# Tuning a helical minibinder against a rotifer ADP ribosyltransferase domain

The surface this binder covers is a helix and the strands and loop beside it, a mix of exposed hydrophobic side chains and polar ones. It belongs to an ADP ribosyltransferase domain-containing protein from Rotaria sp. Silwood2. The 69-residue minibinder lies across it with its first and third helices.

Target sequence: MANHLVRFRFVLKDIYDQLGDLMALELNAQTREVYRGQQMHFSEILDLFNSFKQNAPIIVNSFFSTSLDRHMAVGFLIAGCDKEHSMAHVPVLFTINIRKQDASSDWPFADISKLSNFHDEAEILFSPGHMFMIEKFQTIHEYDTMIYSIEMRLHNEAKFNLNDHYNRLKS

Starting binder: DDPEEEIRSLKRRFRVFADLSPDPEANLKRFDKAFETLKDAYENDGDEEIREALRALQQLAAEAMQELT

Computed backbone of the complex, before any changes:
């Protein structure tokens, strides 16, 4: 029983390739909103706002975990505020709009809930190096807590600069 | 480890942020008083006073962001 599950080799260095395989197997490519609640140092919020005003993309250089369930993301975020981690940290809710045309094999992201048969968690994991454009930057109130609400979309157009450089190296 | 370095780092970021507005000098004046309060709070080593001063800075920034959007 389970020998067919062993076809997926789960090694830490191969997570990137497994995300690519999961993304390719996804049959219902539809527009989705995914959420991430996160405490951030206030200086980072100023940096994000500057990027928003300058129409500059942001790059996330780590694996980036998100949820399809906004209530869960907000709930974790609010619970973190009660624990008082740092005086200079503020709660942030990222909303990422994923459209069918945003998928790229060079930068995989996928629903990894299938990797755990015991969880109904709808987790979408993004590989390192994804770029985003901030589309909306505002404050909202949830449970009498002020939260920075940052809406963004995937930015796949940065590849023009890399392709131009790469083409020069090939000649 | 140094509260003065932390204040300088925040001031640098607030200065870049203020330059996004049509009247940077007005925003800098609003922020300077709040930074003096934060500096005084750190010198008195009062955790609640530091927390209140940081919240005031955060509120001023949030108001300025709304004016810019």
């Amino acid at each position: 029983m389970a020998n067919h599950l062993v076809r997926f080799r789960f090694v830490l260095k191969d997570i990137y390739d497994q995300l690519g395989d999961l993304m390719a197997l996804e049959l219902n490519a539809q527009t989705r909103e995914v959420y991430r609640g996160q405490q951030m140092h206030f200086s980072e919020i100023l940096d994000l706002f500057n990027s928003f005003k300058q129409n500059a993309p942001i790059i996330v250089n780590s694996f980036f975990s998100t949820s399809l369930d906004r209530h869960m993301a907000v709930g974790f975020l609010i619970a973190g505020c009660d624990k008082e981690h740092s005086m200079a940290h503020v709660p942030v809710l990222f909303t990422i709009n994923i459209r069918k045309q945003d998928a790229s094999s060079d930068w995989p992201f996928a629903d990894i809930s299938k990797l755990s048969n015991f969880h109904d968690e709808a987790e979408i994991l993004f590989s390192p190096g994804h770029m985003f454009m901030i589309e909306k930057f505002q404050t909202i109130h949830e449970y009498d807590t002020m939260i920075y609400s940052i809406e963004m979309r995937l930015h796949n157009e940065a590849k023009f600069n890399l392709n131009d450089h790469y083409n020069r190296l090939k000649s | 480890d140094d509260p003065e370095e932390e204040i300088r780092s925040l001031k640098r970021r607030f200065r870049v942020f203020a330059d996004l507005s049509p009247d940077p000098e007005a925003n800098l004046k609003r922020f300077d008083k709040a930074f003096e309060t934060l500096k005084d709070a750190y010198e008195n080593d009062g955790d609640e006073e530091i927390r209140e001063a940081l919240r005031a800075l955060q509120q001023l920034a949030a108001e300025a962001m709304q004016e810019l959007t």

Nothing here is measured in a lab: all structures and effects on binding are computed. Each mutant is made from the best design so far, the parent sequence, and compared with it. Substitutions are always in the binder.

## R13F and F17Y

Problem: On binder helix 1, R13 rests against target S43 and forms a salt bridge with target D47, while F17 meets target L46 and F49. Is binding gained or reduced with R13F and F17Y?

Solution: Predicted binding is sharply reduced, and the mutant has no reliable placement on the target. Losing the charge pair is a plausible cause, though the added hydroxyl may also suit its oily neighbours poorly.

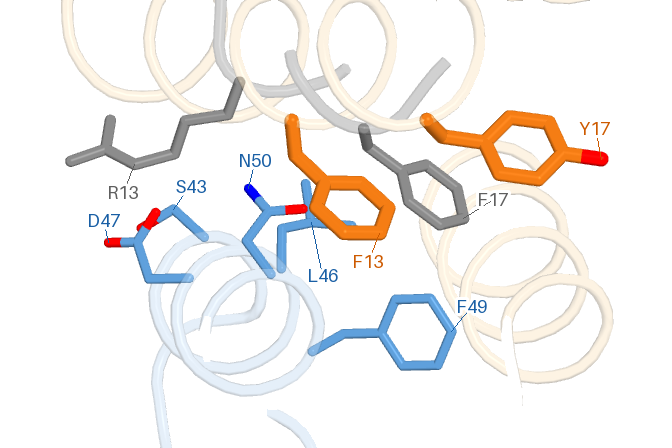
R13F and F17Y overlaid on the parent's pose near target S43, L46, D47 and F49, with old side chains gray, new ones orange and target residues blue. Throughout, dashed lines are the polar contacts of just the one model drawn; the text goes by what most predictions agree on, which may be fewer bonds.

## Q58R and A62I

Problem: On binder helix 3, Q58 lies against target F42, and A62 grazes target Y148. Do Q58R and A62I affect binding?

Solution: They don't appear to in the prediction, so the parent sequence stays. R58 keeps target F42, reaches A88 and V90, and hydrogen bonds to the H89 backbone, while I62 makes only glancing contact. Binder L68 loses its backbone hydrogen bond to target K53, perhaps offsetting the gains.

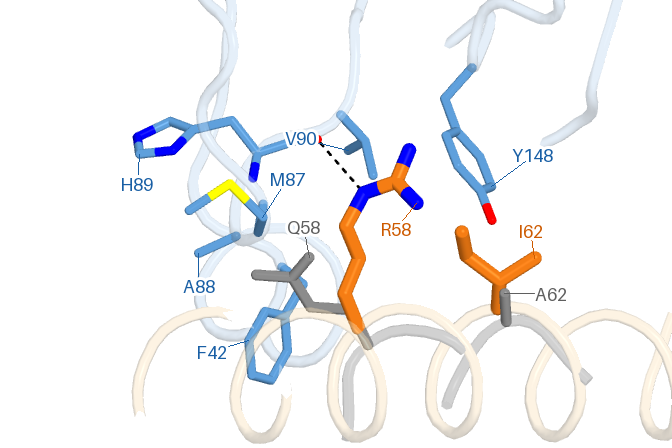
Q58R and A62I near target F42, H89, V90 and Y148, with the old binder overlaid on the new pose.

## L10G and L20Y

Problem: Binder L10 lightly brushes target H41 and S43, and L20 sits against target F49, N50 and K53. How do L10G and L20Y alter the interaction?

Solution: The modelled interaction is greatly diminished, with no trustworthy bound structure. Glycine may destabilize helix 1, or tyrosine may be too bulky for its site.

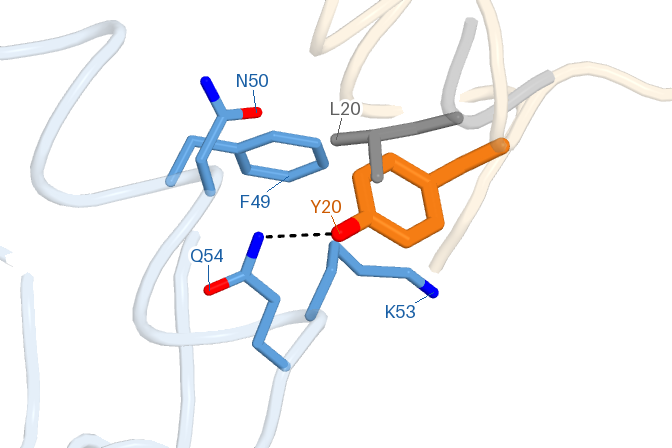
L20Y beside target F49, N50, K53 and Q54.

## F17Y, R51E, Q58M and A61P

Problem: Binder F17 touches target L46 and F49, R51 pairs with target E84 and leans on M87, and Q58 and A61 both meet target F42. Does a mutant with F17Y, R51E, Q58M and A61P bind worse than the parent sequence?

Solution: Yes, it is predicted to be far worse, and its position is uncertain. Proline inside helix 3 and a reversed charge facing target E84 are both suspects.

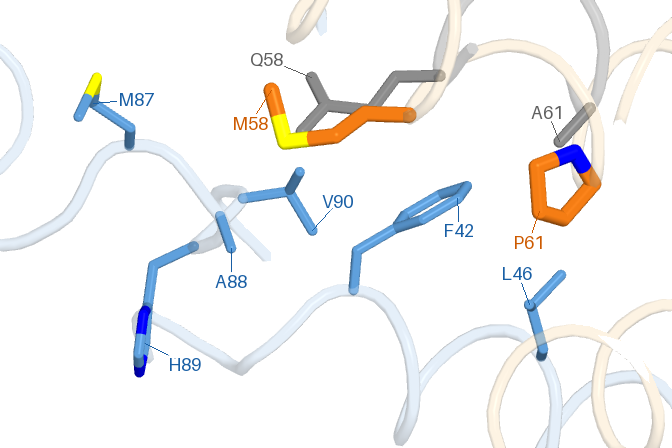
Q58M and A61P overlaid on the parent's pose near target F42, L46 and V90.

## F17W

Problem: Binder F17 nestles against target L46 and F49. Does the larger ring of F17W raise binding?

Solution: It doesn't; it lowers predicted binding. No dependable complex emerges, but since tryptophan is also aromatic and largely hydrophobic, limited room is a reasonable inference.

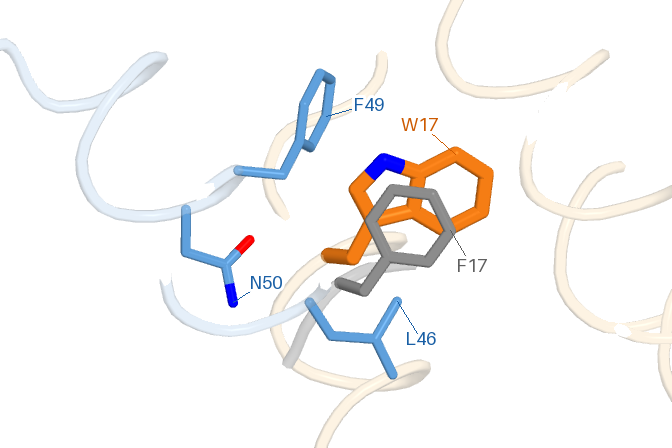
F17W beside target L46, F49 and N50.

## D47P and Q58Y

Problem: The binder's own D47 just reaches target M87, and Q58 contacts target F42. Is binding gained or reduced with D47P and Q58Y?

Solution: Computed binding is much reduced, and the binder finds no convincing fit. Proline could distort helix 3, or a rigid ring at 58 could crowd the target.

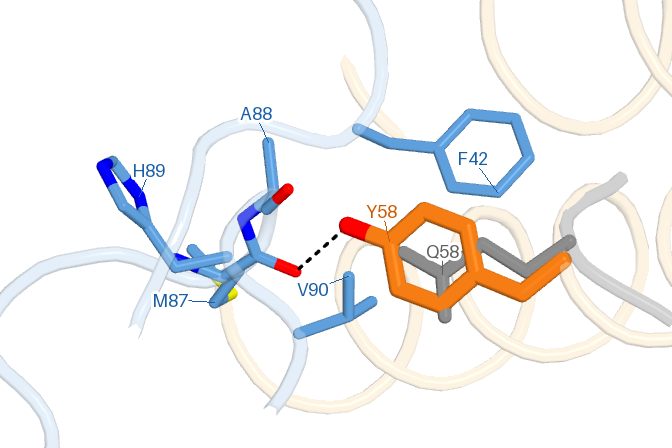
Q58Y near target F42, M87, A88, H89 and V90.

## F14D and R51F

Problem: Binder F14 covers target F42 and L46, while R51 contacts target E84 and M87. Do F14D and R51F affect binding?

Solution: They seem to: predicted binding weakens severely, leaving no credible placement. Burying aspartate against hydrophobic side chains is probably costly, though the salt bridge from R51 is removed too.

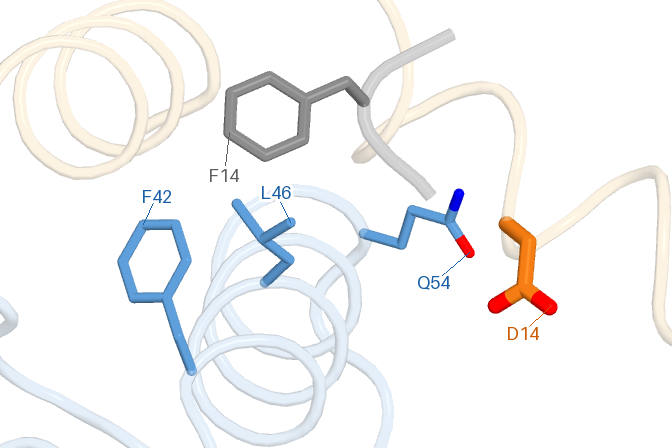
F14D overlaid on the parent's pose near target F42 and L46.

## V16R and T69L

Problem: Binder V16 skims target N50, and the terminal T69 rests on target F49. How do V16R and T69L alter the interaction?

Solution: The predicted interaction is enhanced, and both substitutions join the parent sequence. R16 forms a salt bridge with target D47, and L69 spans target F49 and F137. Elsewhere, binder R13 gains a hydrogen bond to target S43, while L54 leaves target M87. The added charge pair, the wider hydrophobic cover or both could account for the gain.

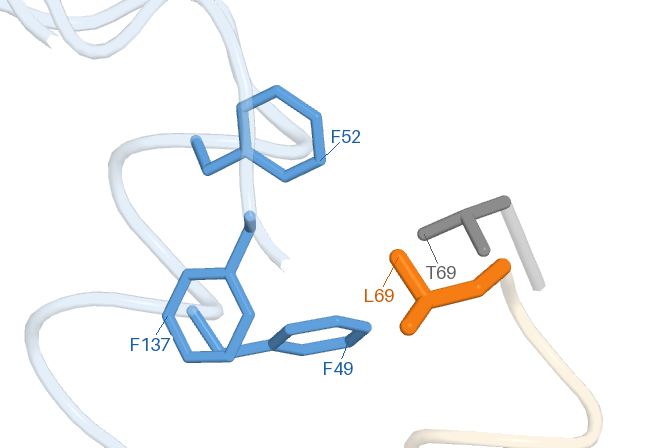
T69L beside target F49, F52 and F137.

## R13Y and R51Q

Problem: Binder R13 now bonds to both target S43 and D47, and R51 lies on target M87. Does the mutant with R13Y and R51Q bind worse than the parent sequence?

Solution: Yes, far worse by prediction, with no clear bound arrangement. Tyrosine cannot replace the salt bridge, which may be the trouble, although R51Q could contribute.

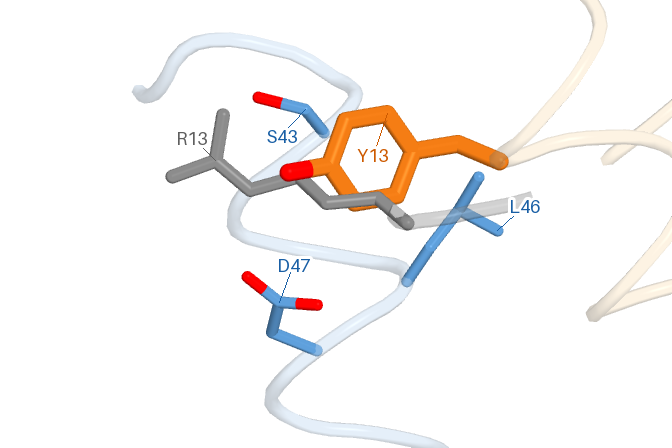
R13Y beside target S43, L46 and D47.

## L10H

Problem: In the current parent sequence, binder L10 presses against target F42. Does L10H raise binding?

Solution: It doesn't; expected binding falls steeply, and the binder cannot be placed with confidence. This lone substitution suggests that a polar ring is a poor replacement for leucine here, whether against the target or within the binder's fold.

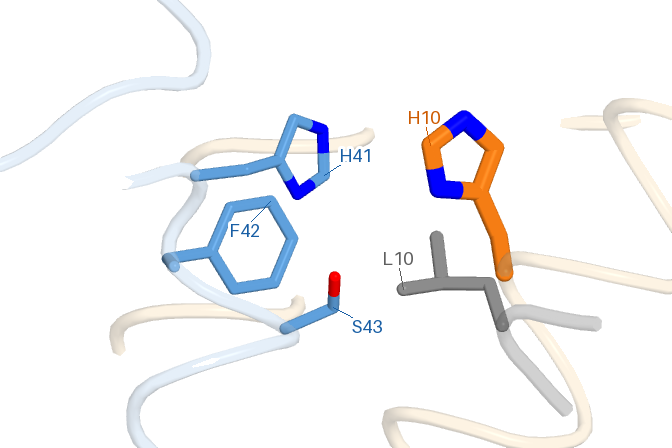
L10H overlaid on the parent's pose near target H41, F42 and S43.

## R13K, F17I, L20S and Q58F

Problem: Binder R13 holds target S43 and D47, F17 and L20 share target F49, and Q58 meets target F42 and V90. Is binding gained or reduced with R13K, F17I, L20S and Q58F?

Solution: Modelled binding is heavily reduced, with no reliable contacts to inspect. Lysine keeps the charge but lacks arginine's hydrogen bonding geometry, and serine gives up hydrophobic surface. Any of the four substitutions could be responsible.

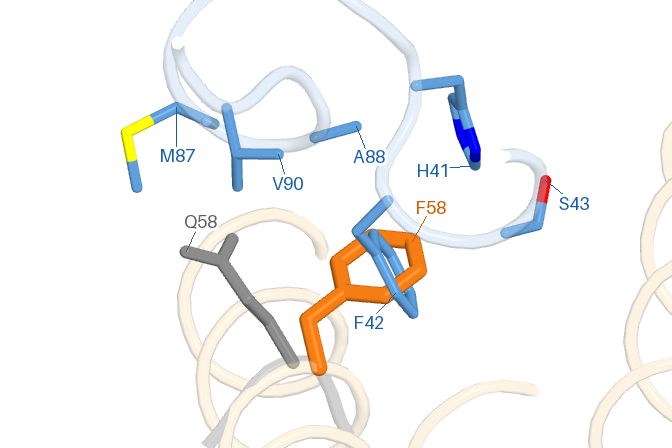
Q58F overlaid on the parent's pose near target F42, M87, A88 and V90.

## Q58K

Problem: Binder Q58 lies along target F42 and V90. Does Q58K affect binding?

Solution: It doesn't appear to; predicted binding is about the same, and the parent sequence stays. K58 adds packing against target M87 and A88 and hydrogen bonds to the backbone of S86, M87 and H89. These richer contacts don't explain the flat result.

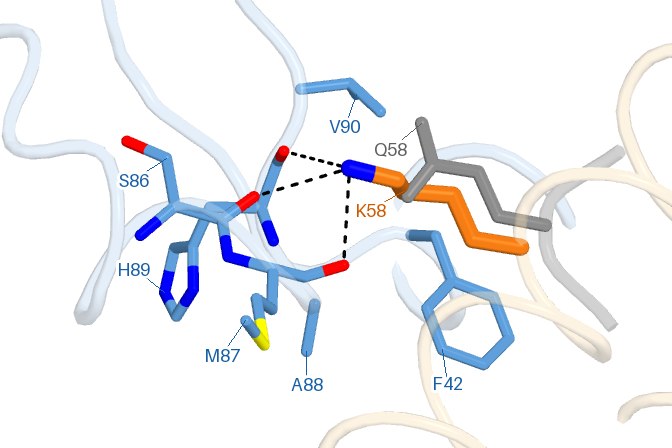
Q58K among target F42, S86, M87, A88, H89 and V90.

## F17L, L54W, A61G and M65I

Problem: Binder F17 contacts target L46 and F49, and L54 now meets target F42. Binder A61 grazes target L46, while M65 stretches across target I45, L46, F49 and F137. How do F17L, L54W, A61G and M65I alter the interaction?

Solution: The computed interaction is enhanced, and all four are carried forward. L17 keeps target F49, I65 keeps target F49 and F137, W54 covers target M87 and A88, and G61 only brushes target F42. Binder E6 also gains a hydrogen bond to target H41. More compact side chains may let the helices settle differently while tryptophan reaches the loop, but no single substitution can take the credit.

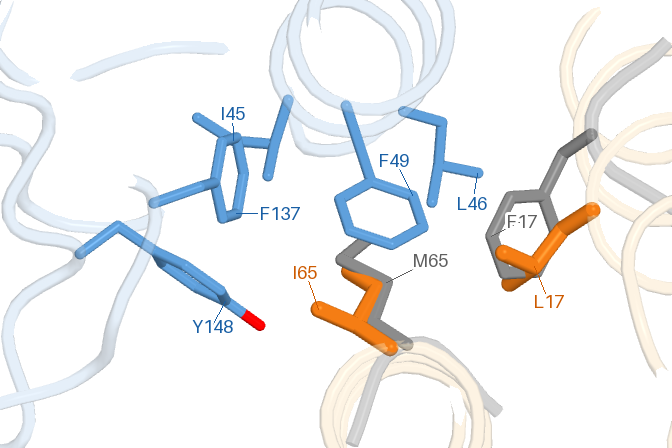
M65I and F17L near target I45, L46, F49 and F137.

## Q58K alongside W54

Problem: In this parent sequence, binder Q58 touches target F42 and V90 and hydrogen bonds to the M87 backbone. Is the Q58K mutant worse at binding?

Solution: No, it is predicted to be better, and K58 is kept. Lysine preserves those contacts and adds a hydrogen bond to the backbone of target H89. Its charged tip suits backbone carbonyls, and the remodelled surroundings may now position it to advantage. The same substitution can fare differently in different parents.

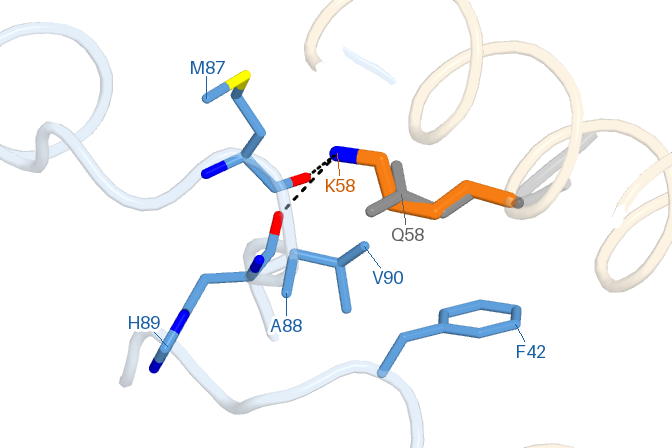
Q58K beside target F42, M87, H89 and V90.

## R13M

Problem: Binder R13 lies across target S43, L46 and D47, hydrogen bonding to the S43 backbone and pairing with the charge of D47. Does R13M raise binding?

Solution: It doesn't; it lowers predicted binding dramatically. M13 still touches target S43 and L46, but both polar interactions vanish, and binder L20 slips off target F49. Arginine's charged head therefore seems to supply something that packing alone cannot.

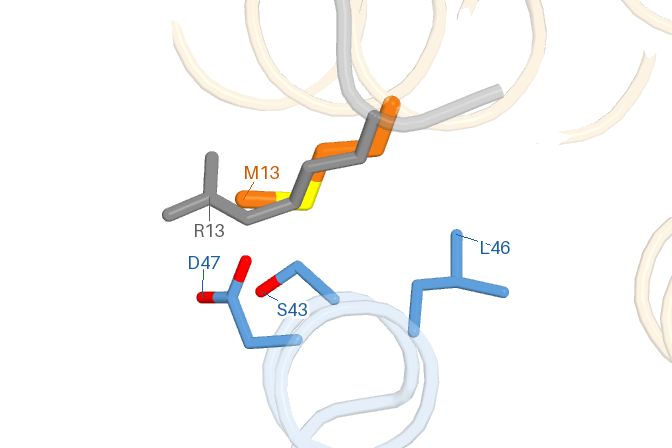
R13M beside target S43, L46 and D47.

## L20H, L57Q, A62V and L69Y

Problem: Binder L20 meets target F49 and K53, L57 skims target F42, A62 touches target M146, and L69 covers target F49 and F137. Is binding gained or reduced with L20H, L57Q, A62V and L69Y?

Solution: Expected binding is greatly reduced, and no convincing complex forms. Replacing three leucines with more polar residues may weaken both the interface and the binder's core.

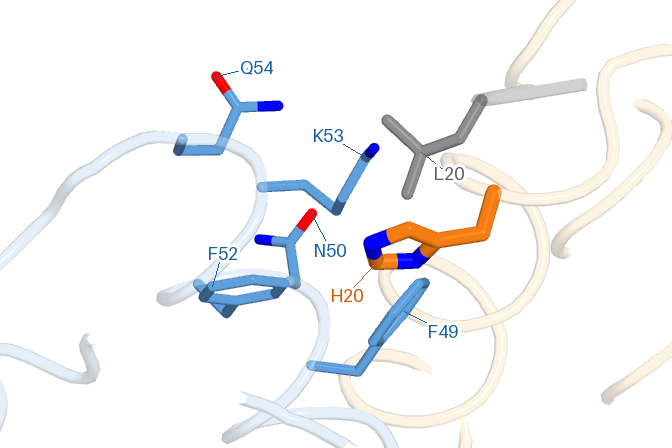
L20H overlaid on the parent's pose near target F49, N50 and K53.

## D47L and A62T

Problem: Binder D47 makes faint contact with target M87, and A62 sits against target M146. Do D47L and A62T affect binding?

Solution: They don't appear to in the prediction, and neither is kept. L47 settles on target M87 and T62 hydrogen bonds to target Y148, but binder L20 loses target K53. The gains and losses may cancel.

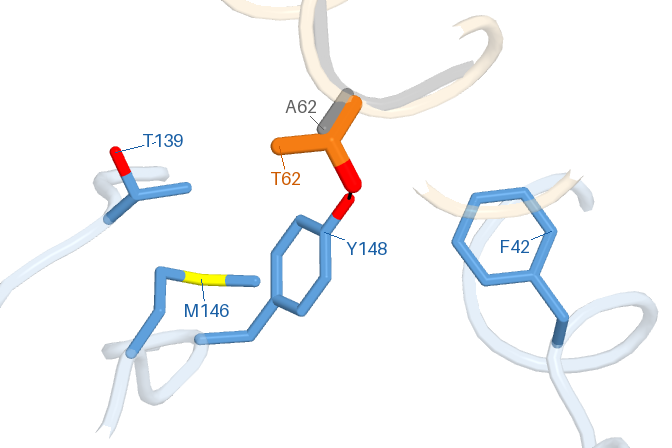
A62T near target F42, T139, M146 and Y148.

## The final design

The best design carries V16R, F17L, L54W, Q58K, A61G, M65I and T69L, and is predicted to bind far better than the start, with a confidently modelled interface.

Final binder: DDPEEEIRSLKRRFRRLADLSPDPEANLKRFDKAFETLKDAYENDGDEEIREAWRALKQLGAEAIQELL

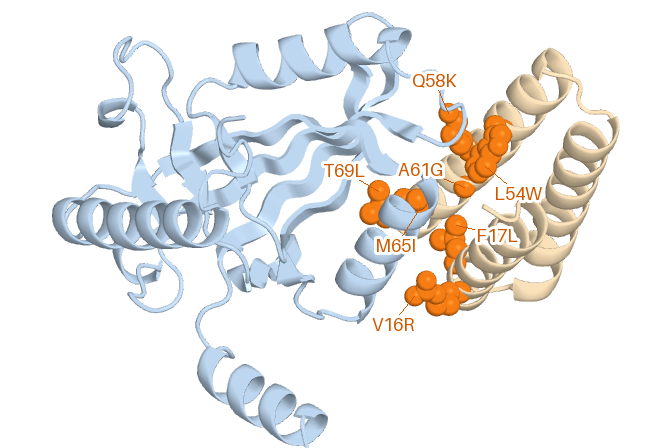
The final complex, with the target pale blue, the binder pale orange and side chains that differ from the start as orange spheres.

## What this target wants

The predictions favor positive charge facing target D47. Arginine at binder position 13 has the clearest support, since every mutant replacing it fares far worse, including R13M alone. Binder R16 joins the same site, though its gain comes together with L69.

They also favor hydrophobic cover for the target helix: binder F14 over target F42 and L46, leucine at 10 nearby, and the aliphatic L17, L20, I65, L68 and L69 around target F49, with I65 and L69 extending to target F137. At the target's M87 loop, the favored arrangement has binder I50, R51 and W54 packing against it and K58 donating hydrogen bonds to the backbone. That lysine helps only after the substitutions at 17, 54, 61 and 65.

The predictions argue against tryptophan at binder position 17 and histidine at 10. Less directly, because these appear only in combinations, they disfavor prolines in helix 3, aromatic rings at 58, and charged or polar replacements at 14 and 20. Extra contacts alone, such as those to target Y148, do not reliably improve predicted binding.